Designing a Minibinder for a Cupriavidus DUF2795 Protein

The target was a DUF2795 domain-containing protein from Cupriavidus, possibly just one domain of it.

Target sequence: MANDKRPQGNPRPDRWDPDALGQALRGLDYPATRGALISTARDNAADDAIVDALMGIPEQNYRNAAEVSEAVARQLGA

Starting binder, 85 residues: SESVAEAVRRLFGGKLSERQIQTLIEQFSQGEPLSDVIREAARKKLSPEETIDALRKAAKEHRGDKASSILLGAAAFALKDALAN

The predicted pose of the binder on its target:
């Protein structure tokens, strides 16, 4: 039998947050490994683009948010 | 015109460690939206807070380009963190 899904006709506004990486990493204690960054971003419901970028950064100890941001920028700029 | 390295050093030399400066230079060199904002901030002699605001404003202006918006917002986040230690 067919699925009984009712369409919800919502216009989809652009979801956008200029502090998306900062919000993704809120509550994180540094230094942090890549695994901790990813785990924290997921716990904070980060956008998939943020999580995907974090999955691509080098495995190392990140000493602070600036180092994480630089690594994310390099990943997205590549 | 002024390089990204010159802009970052003029804006934040004496306020941040050499390691922090190098991290910011690498980040701001990743593309024209980043390099353009930081050079303009240096030219206008913006304060650290004004520079963060300029990056966040630029991120909003690029909201239709998710990658550019994330890059600009990440730079604002990195700068805020670096200045707070």
């Amino acid at each position: 039998m067919a699925n009984d899904k009712r369409p919800q006709g919502n216009p989809r506004p652009d979801r956008w947050d200029p502090d998306a990486l900062g919000q993704a990493l809120r509550g994180l204690d540094y230094p942090a490994t890549r695994g901790a960054l990813i785990s924290t971003a997921r716990d904070n419901a980060a956008d998939d683009a943020i999580v995907d970028a974090l999955m691509g950064i080098p495995e190392q100890n990140y000493r602070n948010a600036a180092e994480v941001s630089e690594a994310v920028a390099r990943q997205l700029g590549a | 015109s002024e390089s990204v390295a010159e802009a970052v050093r003029r804006l934040f030399g004496g306020k941040l460690s050499e390691r922090q400066i190098q991290t910011l230079i690498e980040q701001f060199s990743q593309g024209e939206p980043l390099s353009d904002v930081i050079r303009e901030a240096a030219r206008k002699k913006l304060s650290p807070e004004e520079t963060i605001d300029a990056l966040r404003k630029a991120a909003k202006e690029h909201r239709g380009d998710k990658a550019s918006s994330i890059l600009l917002g990440a730079a604002a986040f990195a700068l805020k963190d670096a200045l707070a230690n």

Every structure and outcome here was predicted by computer, and none was tested experimentally.

The site combined the target's loop around Trp16 and Asp19, helical surfaces around Leu21 and Ile50, and a helix running from Ala65 to Gly77. The binder faced it mainly with helices 2, 4 and 5. Each mutant was compared with the baseline, the best design up to that point, and every mutation was in the binder.

1. Ser35→Ala + Ala59→Glu. Ser35, in helix 3, had no steady target contact, while Ala59, in helix 4, rested on target Pro18. The mutant scored above the starting design and became the baseline. Glu59 hydrogen-bonded to target Trp16 and to the backbone of Asp19 and Ala20. Ala35 stayed off the interface, so the carboxylate was the likelier contributor, although neither was tested alone.

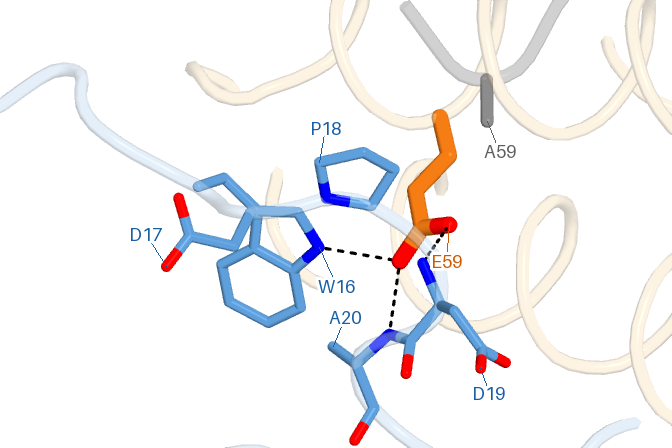
Ala59→Glu beside target Trp16, Pro18, Asp19 and Ala20, with the old side chain gray, the new one orange and the target's residues blue. The close-ups each come from a single predicted structure, whose polar contacts are dashed; the text follows the consensus of the predictions, so the two can differ.

2. Arg56→Glu + Glu59→Ala + Phe77→Val. In helix 4, Arg56 formed a salt bridge with target Asp19 and Glu59 held those hydrogen bonds. Phe77, in helix 5, lay against target Leu21, Gly22 and Ala65. This mutant scored far below the baseline, with no reliable pose. Reversed charge, lost hydrogen bonds and a smaller hydrophobic group could all have contributed.

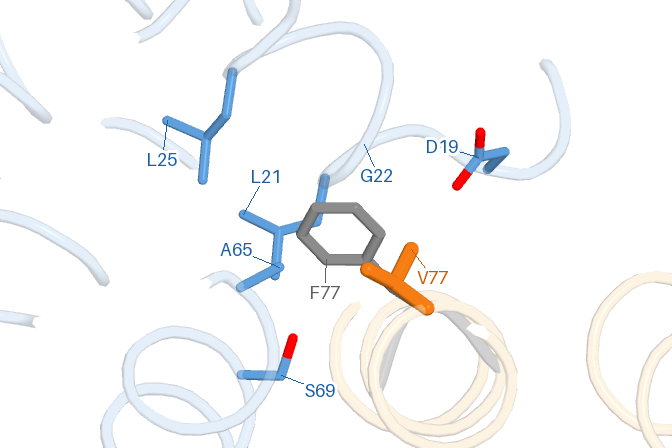
Phe77→Val, laid onto the baseline pose, near target Leu21, Gly22 and Ala65.

3. Arg19→Gln + Phe77→Tyr. Arg19, in helix 2, sat near the like-charged target Arg63, and Phe77 covered the target's Leu21 patch. The result was a much poorer predicted binder. It could not be placed with confidence, leaving no contacts to explain why.

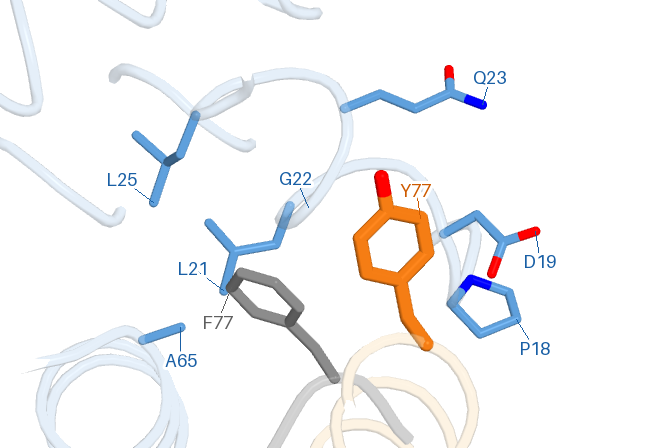
Phe77→Tyr near target Leu21, Gly22, Leu25 and Ala65.

4. Arg56→Glu + Ala78→Tyr. Arg56 paired with target Asp19, and Ala78, in helix 5, touched target Ala66. The pair was computed to be strongly unfavorable. The pose shifted: Glu56 lay near Asp19, Tyr78 met target Ala66 and Ser69, and Glu59 lost target Trp16 and Pro18. Charge repulsion or the bulky ring may have displaced the binder.

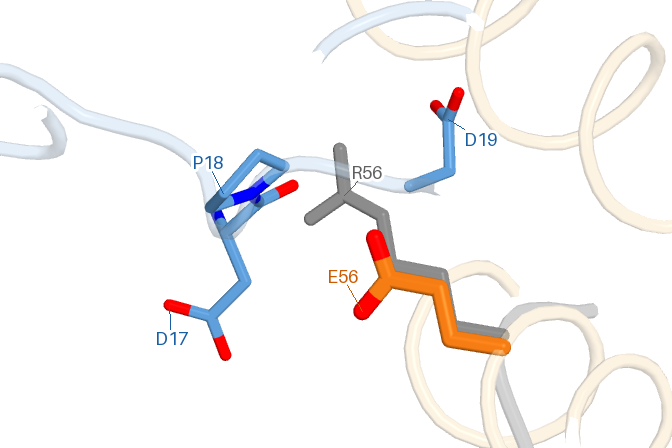
Arg56→Glu beside target Asp17, Pro18 and Asp19.

5. Glu26→Leu + Asp81→Glu. Glu26, in helix 2, bridged to target Arg74, despite lying near target Glu70. Asp81, in helix 5, touched target Ala65 and hydrogen-bonded to the backbone of Ala66. The mutant underperformed badly in silico, with no trustworthy pose. Leucine cannot form a salt bridge, and the longer acid may have fitted poorly.

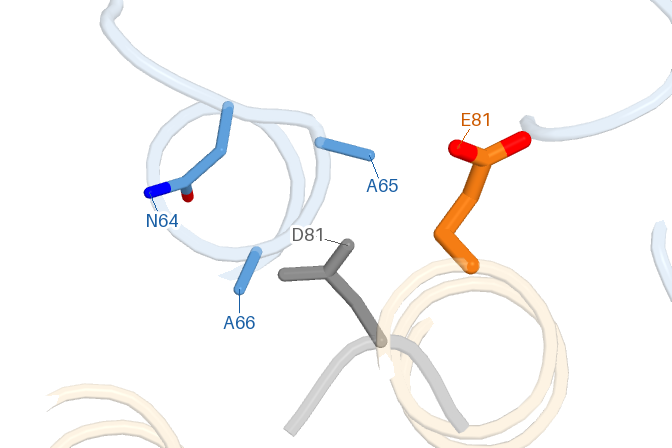
Asp81→Glu near target Asn64, Ala65 and Ala66.

6. Glu26→Trp + Arg56→Gln. The original residues formed salt bridges with target Arg74 and Asp19, respectively. These mutations were expected to hurt severely. No dependable pose emerged, perhaps because both charge pairs disappeared together.

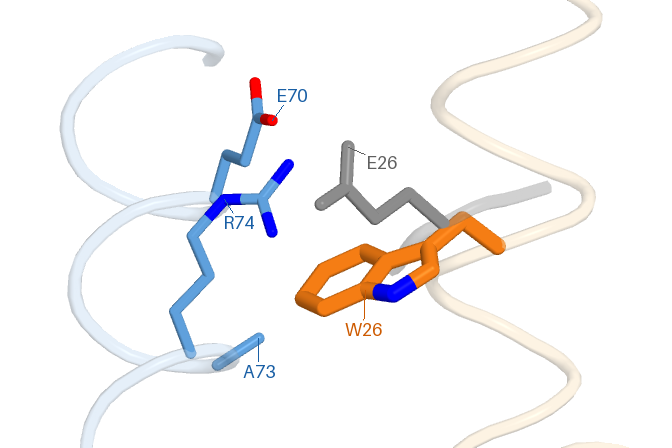
Glu26→Trp near target Glu70, Ala73 and Arg74.

7. Arg63→Asp + Ile70→Tyr. Arg63, in a loop, lay against target Asp14 and Trp16. Ile70, in helix 5, nestled among target Trp16, Ala49, Ile50 and Leu76. The mutant fell far below the baseline, and its placement was uncertain. Aspartate could have repelled Asp14, and tyrosine could have overfilled the hydrophobic pocket.

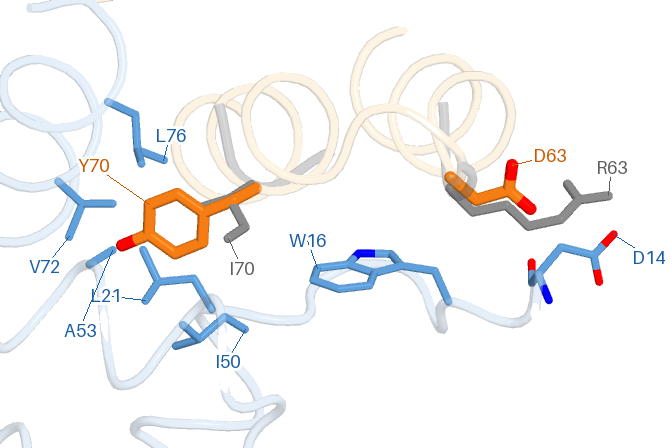
Ile70→Tyr and Arg63→Asp, laid onto the baseline pose, near target Asp14, Trp16, Ile50 and Leu76.

8. Glu59→Leu + Ala78→Glu + Asp81→Glu. Glu59 bonded to the target's Trp16 region, Ala78 touched target Ala66, and Asp81 met both Ala65 and Ala66. The combination was computed to be highly unfavorable. In a different pose, Leu59 touched only target Pro18, Glu78 met target Ala65, and Glu81 paired with target Arg26. That new salt bridge apparently could not replace the lost hydrogen bonds and original fit.

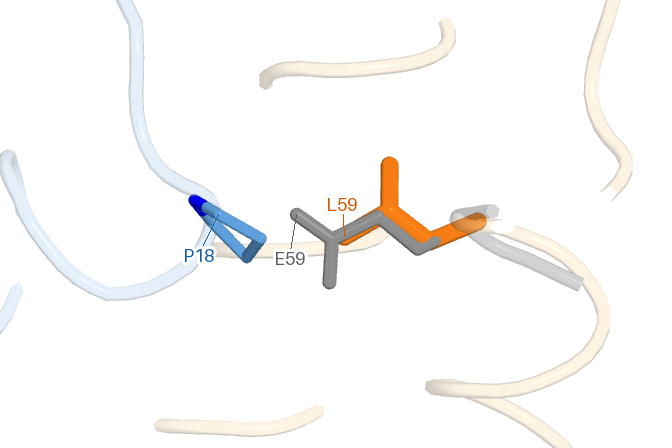
Glu59→Leu beside target Pro18, with the old binder laid onto the new pose.

9. Gln30→Lys + Glu59→Ala. Gln30, in helix 2, leaned on target Ala73 and Arg74, while Glu59 engaged target Trp16, Asp19 and Ala20. This was a far poorer predicted binder, without a credible pose. The starting design had docked with Ala59, so lysine's positive charge near Arg74 may have compounded the loss of hydrogen bonds.

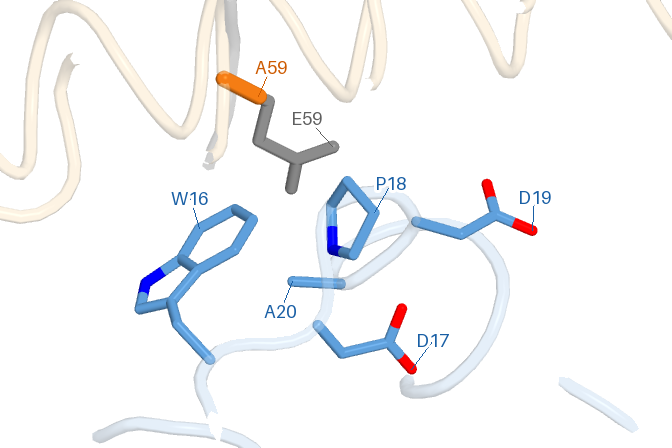
Glu59→Ala near target Trp16, Pro18, Asp19 and Ala20.

10. Gln27→Leu + Lys45→Gly + Phe77→Tyr. Gln27, in helix 2, touched target Ala73, the loop residue Lys45 had no lasting target contact, and Phe77 covered target Leu21, Gly22 and Ala65. The mutant outperformed the baseline in silico, and all three mutations were carried forward. Leu27 settled against target Ser69 and Glu70. Tyr77 kept the old ring's contacts, added target Leu25 and hydrogen-bonded to target Tyr30, although Glu59 let go of Trp16. Extra packing and a satisfied hydroxyl plausibly helped. Since Tyr77 also appeared in mutant 3, that setback may have come from Arg19→Gln or the different surrounding sequence.

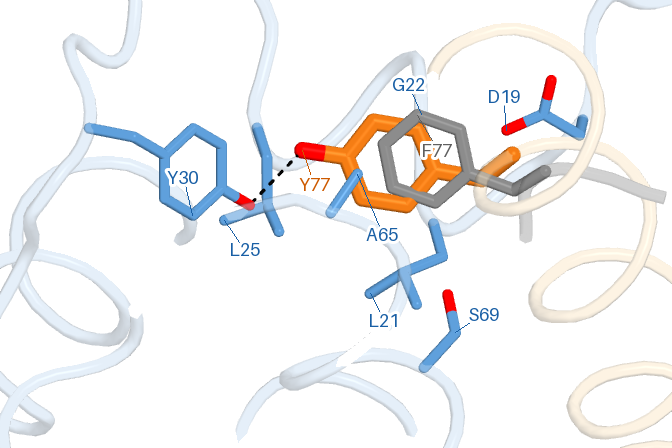
Phe77→Tyr among target Leu21, Gly22, Leu25, Tyr30 and Ala65.

11. Asp36→Arg + Asp53→Lys. Neither aspartate, in helices 3 and 4 respectively, made steady contact with the target. The mutant scored above the baseline and replaced it. The new residues stayed off the interface too, but Glu59 regained its hydrogen bond to target Trp16, and Arg56 packed against target Asp19. Direct contacts did not explain the gain, though added positive charge may have suited this acidic target.

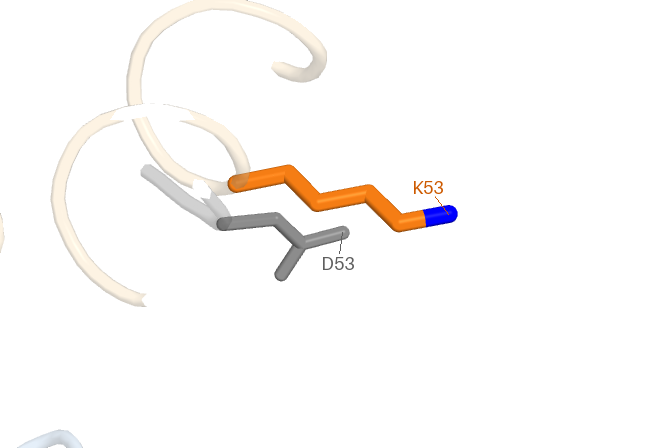
Asp53→Lys, with no target residue close enough to be drawn.

12. Gln30→Leu + Glu59→Met + Arg63→Asn. Gln30 rested on target Ala73 and Arg74, while Glu59 and Arg63 both contacted target Trp16. The set was expected to hurt greatly. Leu30 kept the same partners, but Met59 and Asn63 had no steady contacts, and binder Lys66, Ser69 and Ile70 all lost Trp16. The grip on that tryptophan seemed to depend on several residues acting together.

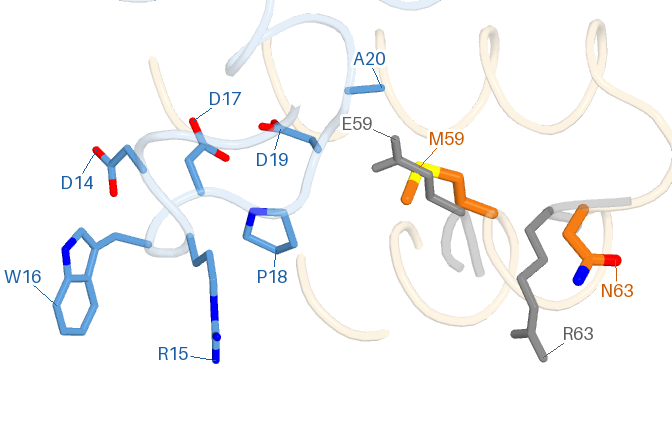
Glu59→Met and Arg63→Asn near target Asp14, Trp16, Pro18 and Asp19.

13. Lys66→Leu + Ala74→Val. In helix 5, Lys66 touched target Trp16 and Ala49 and formed a salt bridge with Asp47. Ala74 sat against target Ser69, with a backbone hydrogen bond. The mutant underperformed by a wide margin in silico and lacked a convincing pose. Leucine removed the charge, and branched valine may have crowded a close approach.

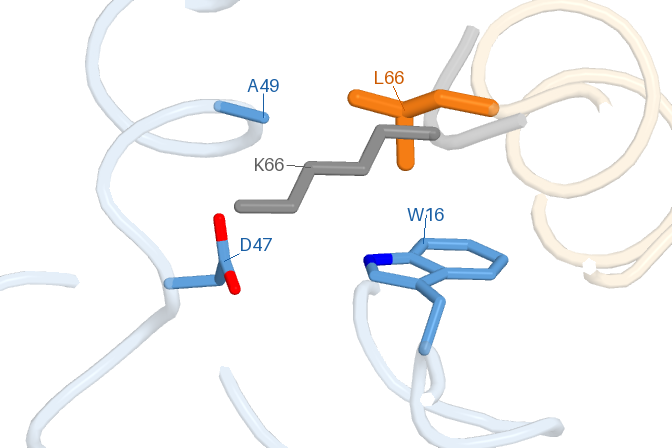
Lys66→Leu near target Trp16, Asp47 and Ala49.

14. Leu27→Gln + Tyr77→Thr. Leu27 lay on target Ser69 and Glu70, while Tyr77 filled the target's Leu21 patch and bonded to Tyr30. The mutant scored far below the baseline, with no reliable placement. Earlier baselines had tolerated Gln27, making the lost aromatic ring the stronger suspect.

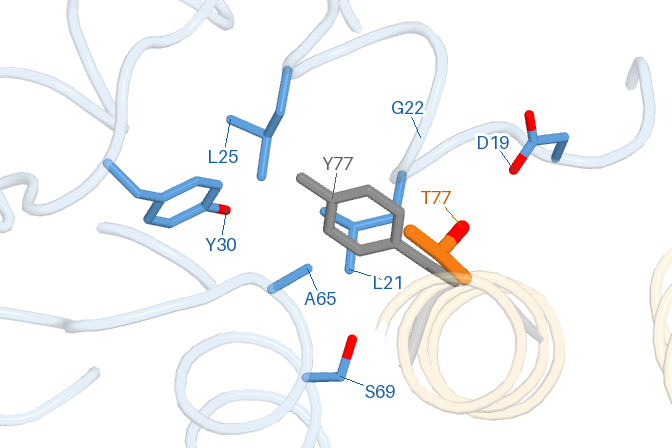
Tyr77→Thr, laid onto the baseline pose, near target Leu21, Leu25 and Tyr30.

15. Leu71→Met + Ala78→Arg. Leu71, in helix 5, packed against target Ala73 and Leu76, and Ala78 against target Ala66. The pair was computed to be very unfavorable, and the pose was left in doubt. As with tyrosine and glutamate earlier, a larger residue at 78 may have lacked room, though it always came with other mutations.

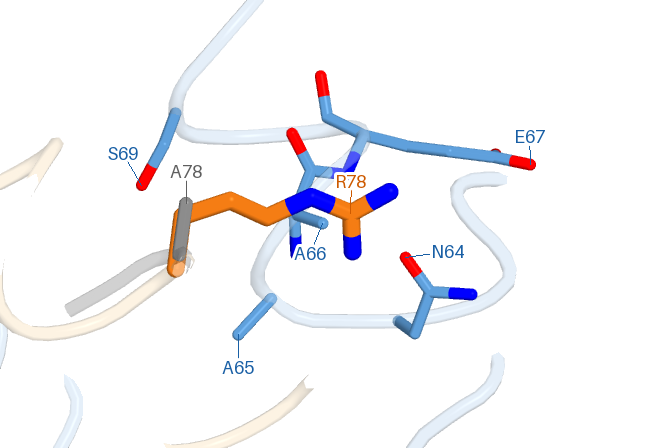
Ala78→Arg, laid onto the baseline pose, near target Ala65, Ala66 and Ser69.

16. Glu59→Lys + Asp81→Tyr. Glu59 hydrogen-bonded to target Trp16, Asp19 and Ala20, and Asp81 touched target Ala65. A much poorer predicted binder resulted, with no settled pose. Lysine cannot accept hydrogen bonds as a carboxylate does, and tyrosine may have been too bulky.

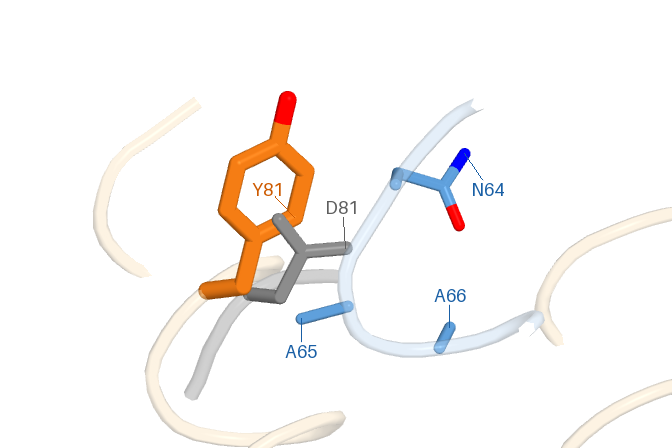
Asp81→Tyr, laid onto the baseline pose, near target Asn64, Ala65 and Ala66.

17. Leu27→Lys + Tyr77→Arg. Leu27 contacted target Ser69 and Glu70, and Tyr77 lay among target Leu21, Gly22, Leu25, Tyr30 and Ala65. The mutant underperformed heavily in silico and could not be docked confidently. Putting a charge into the largely nonpolar patch at 77 was probably costly, although Lys27 may have contributed.

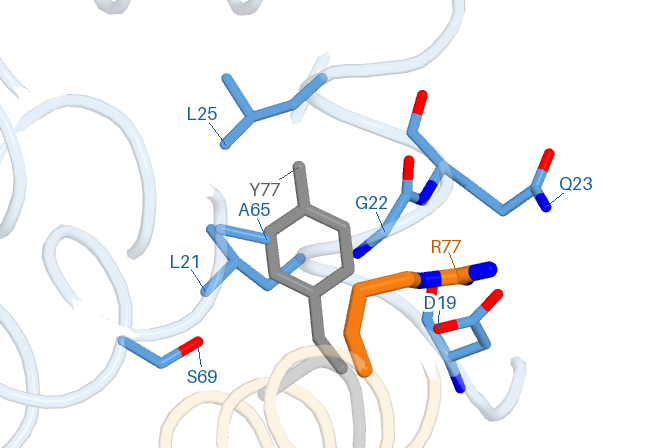
Tyr77→Arg, laid onto the baseline pose, near target Leu21, Leu25 and Ala65.

The best design was mutant 11, which scored far above the start and had a confidently predicted interface. It carried Gln27→Leu + Ser35→Ala + Asp36→Arg + Lys45→Gly + Asp53→Lys + Ala59→Glu + Phe77→Tyr.

Final sequence: SESVAEAVRRLFGGKLSERQIQTLIELFSQGEPLARVIREAARKGLSPEETIKALRKAEKEHRGDKASSILLGAAAYALKDALAN

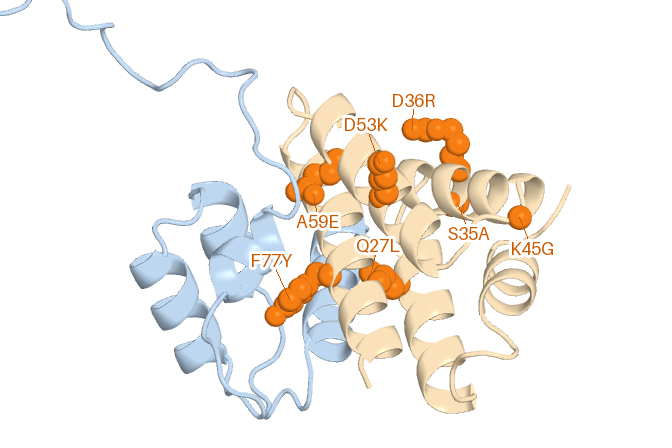
The whole final complex, with the target pale blue, the binder pale orange and side chains that differ from the start as orange spheres.

So what did this target want? Mutations always came in groups, so each preference is an inference. The predictions favored a hydrophobic center on binder helix 5: Ile70 and Leu71 against target Leu76, small alanines at 74 and 78, and an aromatic ring at 77, with tyrosine able to reach target Tyr30. Leu27 added packing from helix 2.

Around that center, they favored binder Glu59 hydrogen-bonding to target Trp16 and the nearby backbone, with binder Arg63 and Lys66 also enclosing the tryptophan. Binder Arg56, Lys66 and Glu26 supplied opposite charges for target Asp19, Asp47 and Arg74, respectively. The predictions argued against removing those charges, replacing Glu59, giving up the ring at 77, or enlarging binder residues 70, 74, 78 and 81.